The target is a hemerythrin-like domain-containing protein from Alphaproteobacteria.

Target sequence: MTFAADLILSSNVPFIKQGHPLIAKYVDEICEELACRKPLNEILAKIDQLMEDIEPYLLCKSECQAKHNCEPHIYPHDILQRLIDLRNTLSSFGDSMPPSVAVLETRQWAQLHIFSDDIHCQHCAKVLPKQ

Starting binder sequence: MLELLKLGYIPYESKYYRDKNGNFLYLTKYLNIDEDEELWEVSIIDKDDNELSKFIIKEEDIDESVLKEIKEEYKKHGLDSDLEELR

The predicted pose of the binder on its target:
């Protein structure tokens, strides 16, 4: 079962269309490695690569927010800071953490941001009669 | 939990507790925007990665009384309820 297959929503919003599959792909790979008990340093390196690769997504999201005066109004979140927090949790406790817990935490990070973006961007990207 | 997501619940907070034997108590707070409802999903996962229990608590906050009830369920599985909060 892949995270991407169940959670990617059809959207024409550029940063969602490009960014969400990228995030889902990384999360699926990280969770697979966690479940297979791969060396922690390999998993942390993949998180570091994700941090680098999401920069275009973050820039597009920021442009969308500035253009449409949108904000994450439901709860405070900083996708990069929360990813840093995830990395720190795994670095500190990953070797003593059951793989299922680490997988759940990793998926929680992606689920929060993907679903928040869907709510946020559906309102802004459509710019059509209120829905 | 996948079923919560299908019902419109989005996870946005987690808490971890670990006992001295490596067993985990994992708590996830979910928000349903449409229903204006919050709840906690509790997972008890042993050191060998077996999920011993998973249940829902319809409370916005985990106060001392609610945590005590969660620890009793943890203890029913024969686990040491002396839990260290990690996050």

Every structure and binding effect described here is a computational prediction, not a measurement.

## Candidate 1: positions 5 and 49

Leu5Ala with Asp49Glu is a large predicted loss against the starting design, which serves as the reference. There, the binder's helical Leu5 rests against the target's Gln111 and Phe115, while its loop residue Asp49 fits against target Pro98, Pro99 and Ser100, hydrogen bonding to the serine's backbone and side chain. The candidate cannot be placed reliably. Lost nonpolar surface at 5 or excess length at 49 could be responsible.

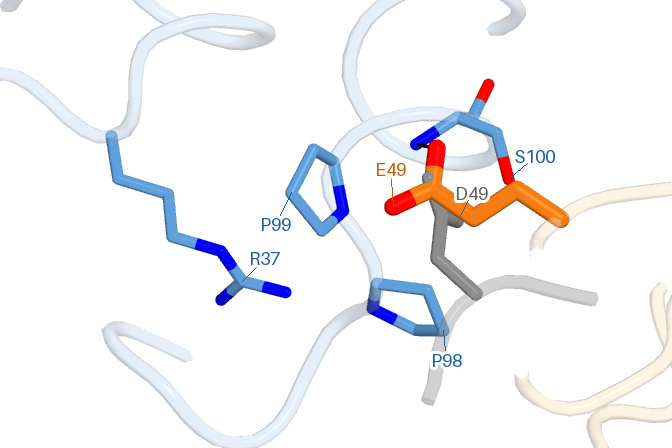
Asp49Glu beside target Arg37, Pro98, Pro99 and Ser100, with the old side chain gray, the new one orange and target residues blue. Dashes in these pictures mark polar contacts in a single prediction; the text goes by what most predictions agree on, which may be fewer bonds.

## Candidate 2: positions 18, 48 and 79

Together, Arg18Lys, Asp48Asn and Leu79Ile are computed to be unfavorable. Arg18, on the binder's first strand, hydrogen bonds to the target's Ser96, which lysine only grazes. Loop positions 48 and 79 make no lasting target contact in either form. The missing bond is a plausible cause, although it is not tested alone.

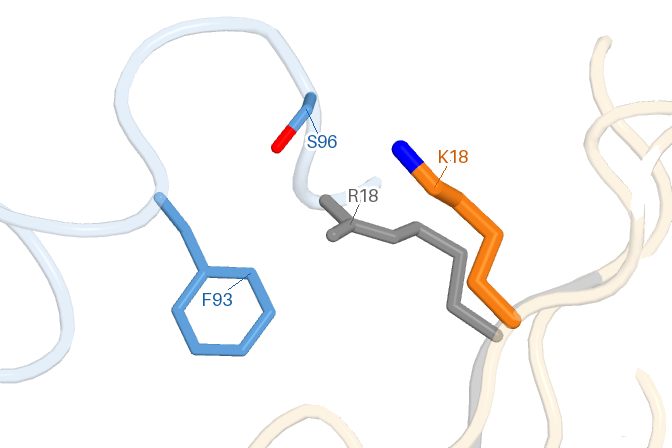
Arg18Lys near target Phe93 and Ser96.

## Candidate 3: position 26

Tyr26Met is expected to give a weaker binder. From the binder's second strand, tyrosine covers the target's Val101 and Leu104 and hydrogen bonds to its Glu105 and Gln108. Methionine touches Leu104 and Glu105 but gives up Val101 and both bonds. A thin, flexible chain probably covers this helical surface less well than a ring.

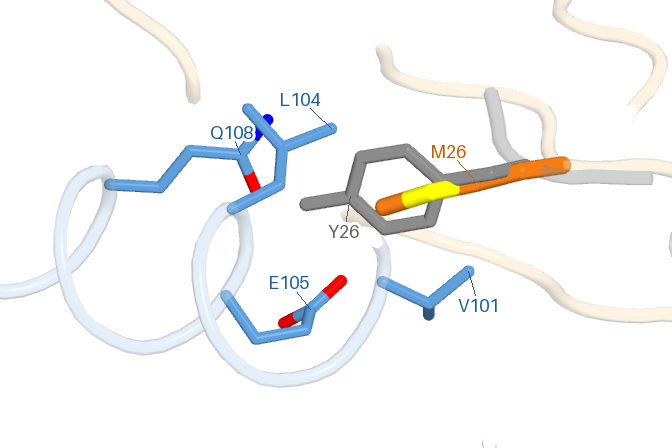
Tyr26Met with target Val101, Leu104, Glu105 and Gln108.

## Candidate 4: position 5

Leu5His brings a predicted loss. Where leucine sits against the target's Gln111 and Phe115, histidine only brushes its Leu7 and Gln111. The binder's Ile10 also leaves Phe115, picking up target Ser116. The exposed phenylalanine seems to prefer a nonpolar partner to a polar ring.

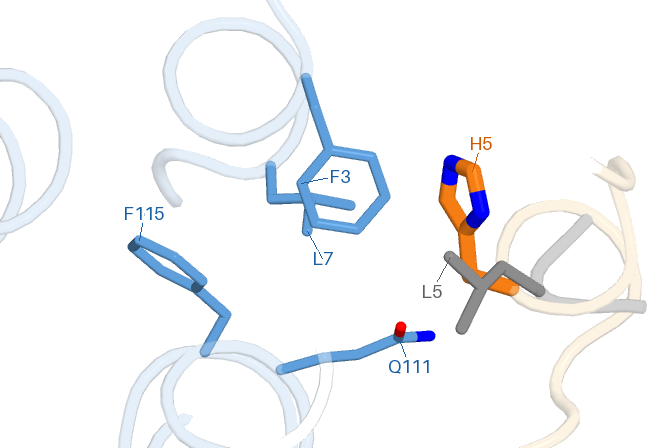
Leu5His among target Phe3, Leu7, Gln111 and Phe115.

## Candidate 5: positions 10, 16 and 26

The combination of Ile10Tyr, Tyr16Glu and Tyr26Phe is computed to be strongly unfavorable, and yields no dependable complex. In the reference, the binder's first strand sets Ile10 against target Leu112 and Phe115, and Tyr16 against target Thr89, Met97 and Glu105. Tyrosine may crowd the first site, glutamate may repel Glu105, and phenylalanine cannot make Tyr26's hydrogen bonds. This candidate cannot separate those effects.

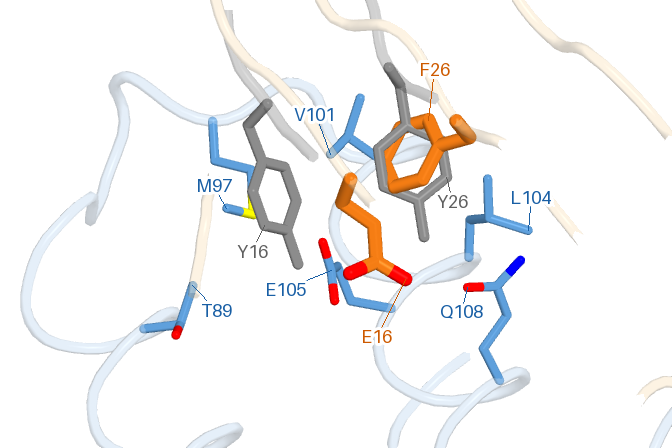
Tyr26Phe and Tyr16Glu with target Thr89, Met97, Val101, Leu104, Glu105 and Gln108.

## Candidate 6: position 26

Tyr26Phe alone is computed to be about neutral. The ring contacts the target's Val101, Leu104, Glu105 and Gln108 without the hydroxyl's bonds. Elsewhere, binder Thr28 gains a hydrogen bond to Gln108, while binder Arg87 loses its salt bridge to Glu105. Set beside the methionine result, this suggests that the ring matters more than the hydroxyl. The reference keeps tyrosine.

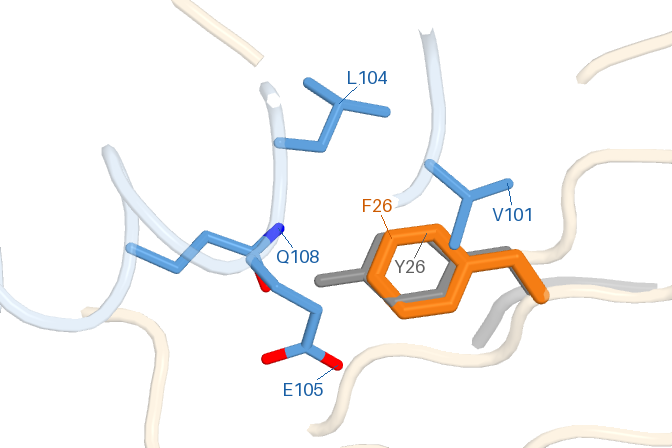
Tyr26Phe with target Val101, Leu104, Glu105 and Gln108.

## Candidate 7: position 45

With Ile45His, the design is expected to be a much weaker binder. Ile45, on the binder's third strand, lies against the target's Pro98 and Val101, and with histidine no trustworthy arrangement emerges. These nonpolar residues offer a polar ring little to bond with, which likely explains so large an effect from one change.

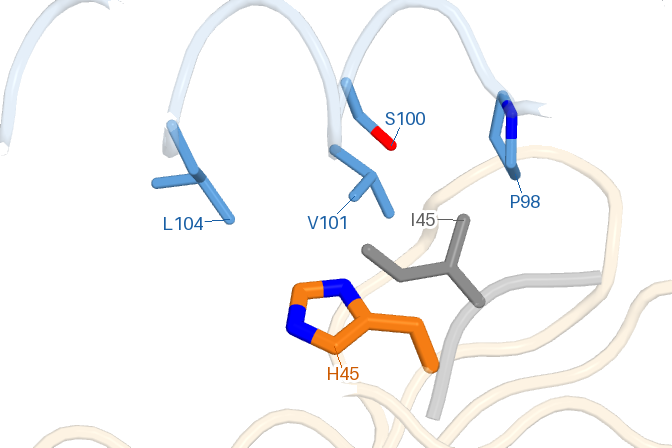
Ile45His near target Pro98, Ser100, Val101 and Leu104.

## Candidate 8: position 10

Ile10Val makes no appreciable predicted difference. Valine keeps both of isoleucine's partners, the target's Leu112 and Phe115, so a slightly smaller side chain with the same strand-friendly branching appears sufficient. Ile10 stays in the reference.

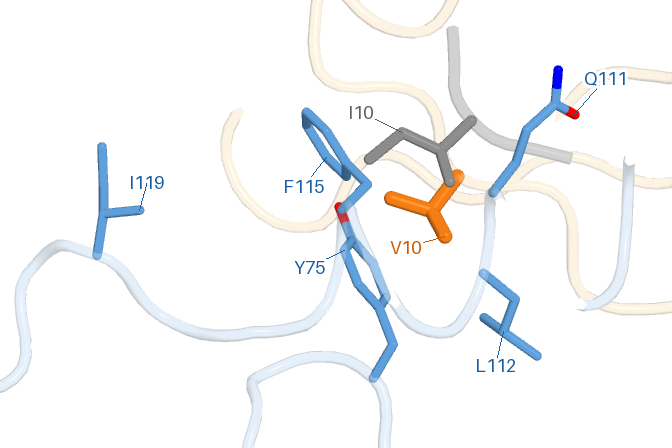
Ile10Val with target Tyr75, Gln111, Leu112, Phe115 and Ile119.

## Candidate 9: positions 10, 13 and 87

A predicted loss follows from Ile10Leu, Glu13Asp and Arg87Tyr, and the candidate's position on the target is uncertain. Leucine alters the branching that faces target Leu112 and Phe115, and aspartate shortens a first-strand residue that hardly reaches target Gln108. At the binder's end, tyrosine cannot reproduce Arg87's salt bridge to target Glu105. Any of these could contribute.

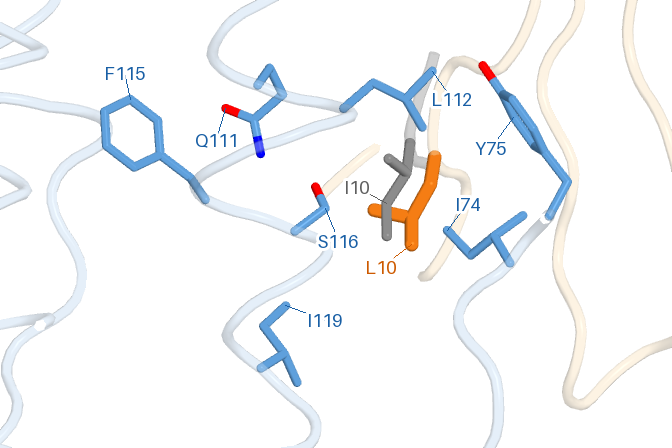
Ile10Leu among target residues including Tyr75, Leu112, Phe115 and Ile119.

## Candidate 10: position 46

Asp46Thr is computed to be favorable and becomes the reference. This binder loop position has only a glancing contact with the target's Pro98 before and after, so the contacts do not explain the gain. Removing a charge or adjusting the loop next to Ile45 might help.

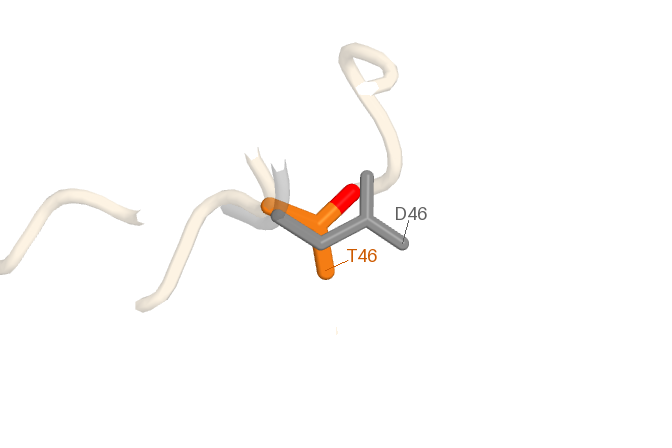
Asp46Thr, with no target residue close enough to be drawn.

## Candidate 11: positions 49 and 86

Asp49Asn with Leu86Val is a predicted gain, and both are carried forward. Asparagine keeps aspartate's fit against the target's Pro98, Pro99 and Ser100, including the hydrogen bonds, suggesting that shape matters here more than charge. In the binder's tail, valine meets target Phe93 as leucine does.

Elsewhere, binder Met1 picks up target Phe3 and Gln111, while binder Leu5 and Ile10 lose Phe115, and Ile10 trades target Leu112 for Ser116. These mixed shifts give no clear reason for the gain, and neither change can be credited alone.

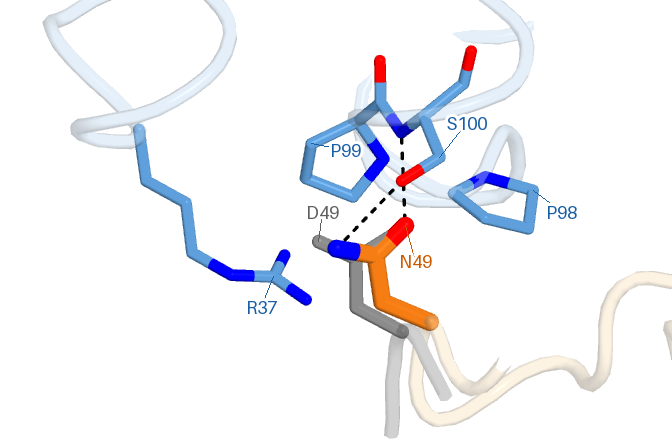
Asp49Asn beside target Arg37, Pro98, Pro99 and Ser100.

## Candidate 12: position 62

Ile62Phe is expected to make a weaker binder. Neither side chain at this binder loop position has a persistent target contact, though binder Tyr16 loses touch with target Met97. The larger ring may disturb the binder's own fold, but the contacts do not establish this.

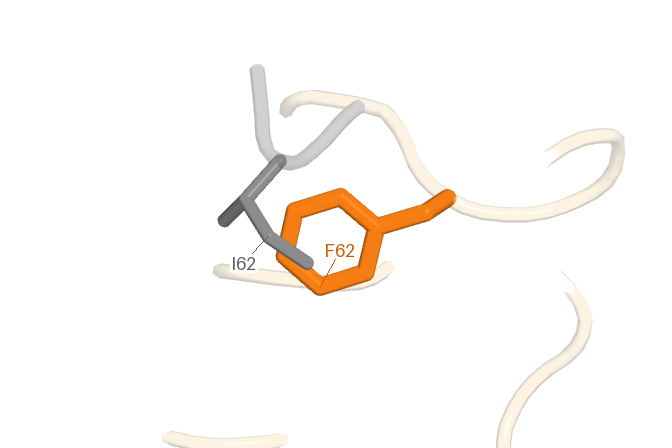
Ile62Phe, with the old binder laid onto the new pose and no target residue near enough to draw.

## Candidate 13: positions 45 and 49

Pairing Ile45Tyr with Asn49Ser produces a large predicted loss and leaves no credible binding pose. In the reference, Ile45 contacts the target's Pro98, Ser100 and Val101, and Asn49 bonds to the same serine. Tyrosine may be too bulky, or serine too short to preserve those bonds. The earlier histidine result makes the ring at 45 a reasonable suspect.

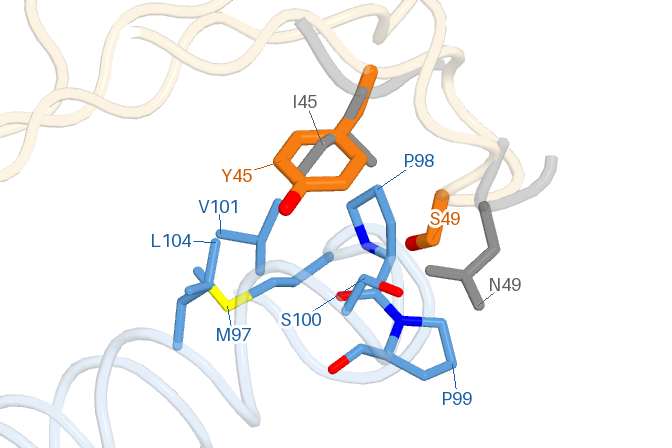
Asn49Ser and Ile45Tyr, laid onto the earlier design's pose, with target Met97 through Val101 and Leu104.

## Candidate 14: positions 16, 24 and 47

Tyr16Arg, Phe24Glu and Lys47Arg are computed to be highly unfavorable as a set, and the complex is left undefined. Phe24, on the binder's second strand, covers the target's Phe93, Met97, Pro98 and Val101. Tyr16 adjoins target Met97 and Glu105, while loop residue Lys47 only skims Pro98. Putting two charges in place of aromatic rings probably suits this largely hydrophobic patch poorly.

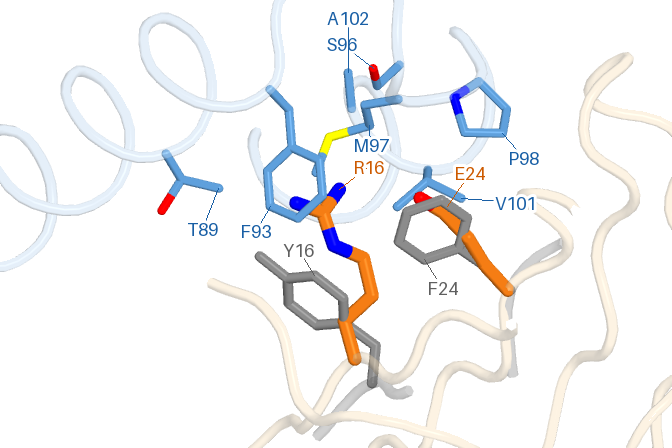
Phe24Glu and Tyr16Arg, laid onto the earlier design's pose, near target residues including Phe93, Met97, Pro98 and Val101.

## Candidate 15: positions 7 and 13

Leu7Lys and Glu13Leu leave predicted binding essentially level and are not kept. Position 7 of the binder's first helix stays clear of the target, and position 13 exchanges a faint contact with target Gln108 for one with Leu112. Both side chains appear peripheral.

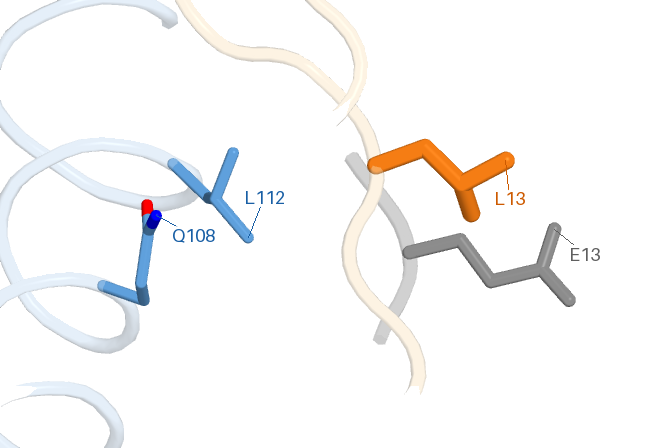
Glu13Leu near target Gln108 and Leu112.

## Candidate 16: positions 16, 28 and 31

With Tyr16Ile, Thr28Ser and Leu31Ala, the candidate is expected to be a stronger binder and becomes the reference. Isoleucine meets the target's Val101 in place of tyrosine's partners, Met97 and Glu105. On the second strand, Ser28 lightly touches target Gln108, where threonine has no regular contact. Position 31 is by now out of contact with either side chain.

Binder Leu5 and Ile10 regain target Phe115, and Ile10 regains Leu112, although binder Phe24 loses target Phe93. The smaller side chains may let the sheet settle better, but their individual contributions are unknown.

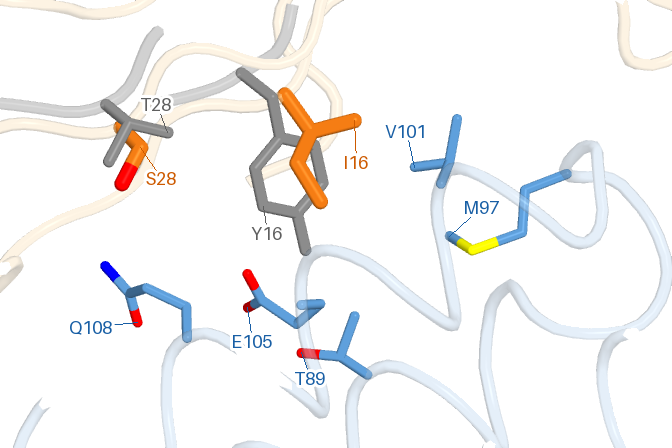
Tyr16Ile and Thr28Ser with target Thr89, Met97, Val101, Glu105 and Gln108.

## Candidate 17: positions 13, 32 and 36

Glu13Leu, Asn32His and Asp36Pro amount to neither a predicted gain nor a loss, so the reference stands. Binder residue 13 now hydrogen bonds to target Gln108 through its backbone, which leucine does as well as glutamate. Strand positions 32 and 36 remain off the interface.

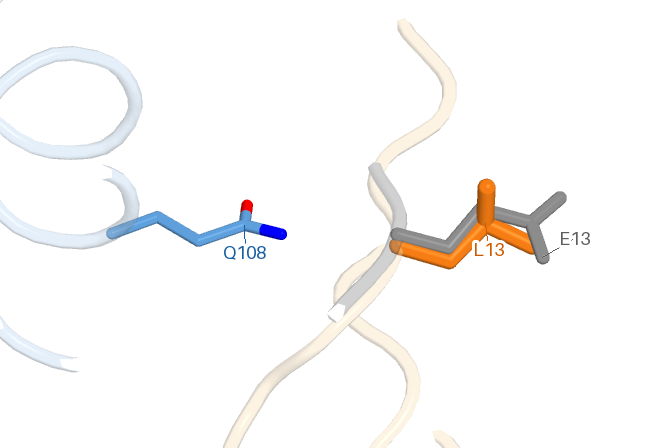
Glu13Leu beside target Gln108.

## Candidate 18: positions 24, 26 and 86

Combining Phe24Lys, Tyr26Phe and Val86Phe gives a large predicted loss, with the binder in a different pose. Phe24 covers the target's Ser96 through Pro98 and Val101, whereas lysine reaches only Phe93. Phe26 moves onto the vacated patch, abandoning tyrosine's contacts with target Leu104 and Glu105. Position 86 still meets Phe93. Since Tyr26Phe alone is neutral in the starting design, the charge at 24 is a likelier cause, though added bulk at 86 is not excluded.

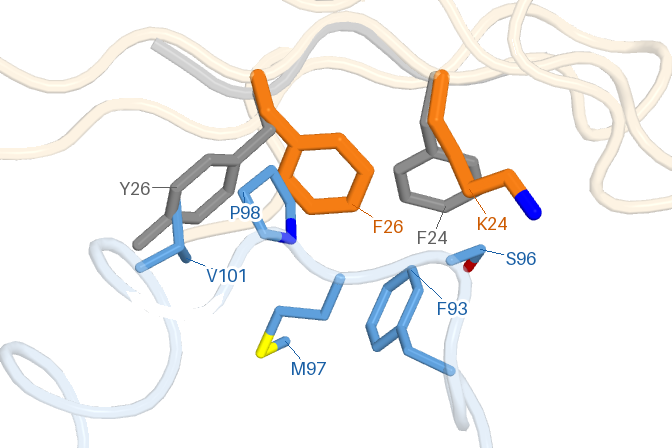
Tyr26Phe and Phe24Lys, with the old binder laid onto the new pose, near target Phe93, Ser96, Met97, Pro98 and Val101.

## Candidate 19: positions 43, 65 and 81

Ser43Phe, Ser65Glu and Ser81Pro are computed to be roughly neutral and are not adopted. On the binder's third strand, phenylalanine turns a marginal contact with target Leu104 into a full one. Helix position 65 and loop position 81 stay out of contact. Binder Ile16 loses target Val101 and binder Arg87 loses a hydrogen bond to target Thr89, perhaps offsetting the added packing.

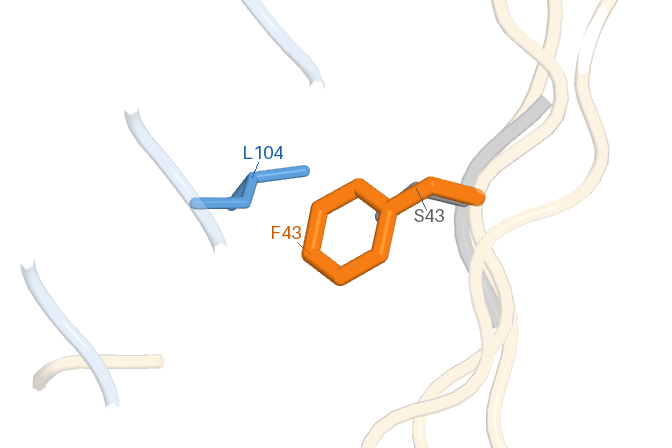
Ser43Phe beside target Leu104.

## The resulting design

Candidate 16 is the best overall, a large predicted gain over the start with a confidently modelled interface. It carries Tyr16Ile, Thr28Ser, Leu31Ala, Asp46Thr, Asp49Asn and Leu86Val.

Its sequence: MLELLKLGYIPYESKIYRDKNGNFLYLSKYANIDEDEELWEVSIITKDNNELSKFIIKEEDIDESVLKEIKEEYKKHGLDSDLEEVR

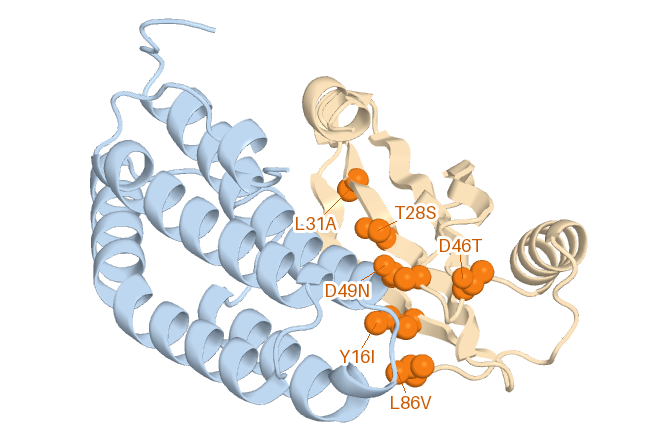
The whole final complex, with the target pale blue, the binder pale orange and side chains that differ from the start as orange spheres.

## What the target wants

The predictions favor nonpolar cover over the target's Met97, Pro98, Val101 and Leu104. The binder supplies it with phenylalanine at 24, isoleucine at 16 and 45, and an aromatic ring at 26 whose hydroxyl appears optional. Alongside, asparagine or aspartate at binder position 49 fits the hydrogen bonding offered by target Ser100.

A second patch, around the target's Gln111, Leu112 and Phe115, suits leucine at binder position 5 and isoleucine or valine at 10. Between the patches, binder Ser14, Tyr26 and Arg87 give target Glu105 polar partners, and the backbone of binder residue 13 bonds to target Gln108. Binder Val86 meets target Phe93 at the edge.

The clearest things to avoid, each tested alone, are histidine at binder positions 5 and 45, methionine at 26 and phenylalanine at 62. Charges at 16 or 24, tyrosine at 10 or 45, and a longer or shorter side chain at 49 also look risky, though they appear only in combinations. The predicted gains all come from similar-sized or smaller side chains that leave the main hydrophobic cover and the Ser100 bonds in place.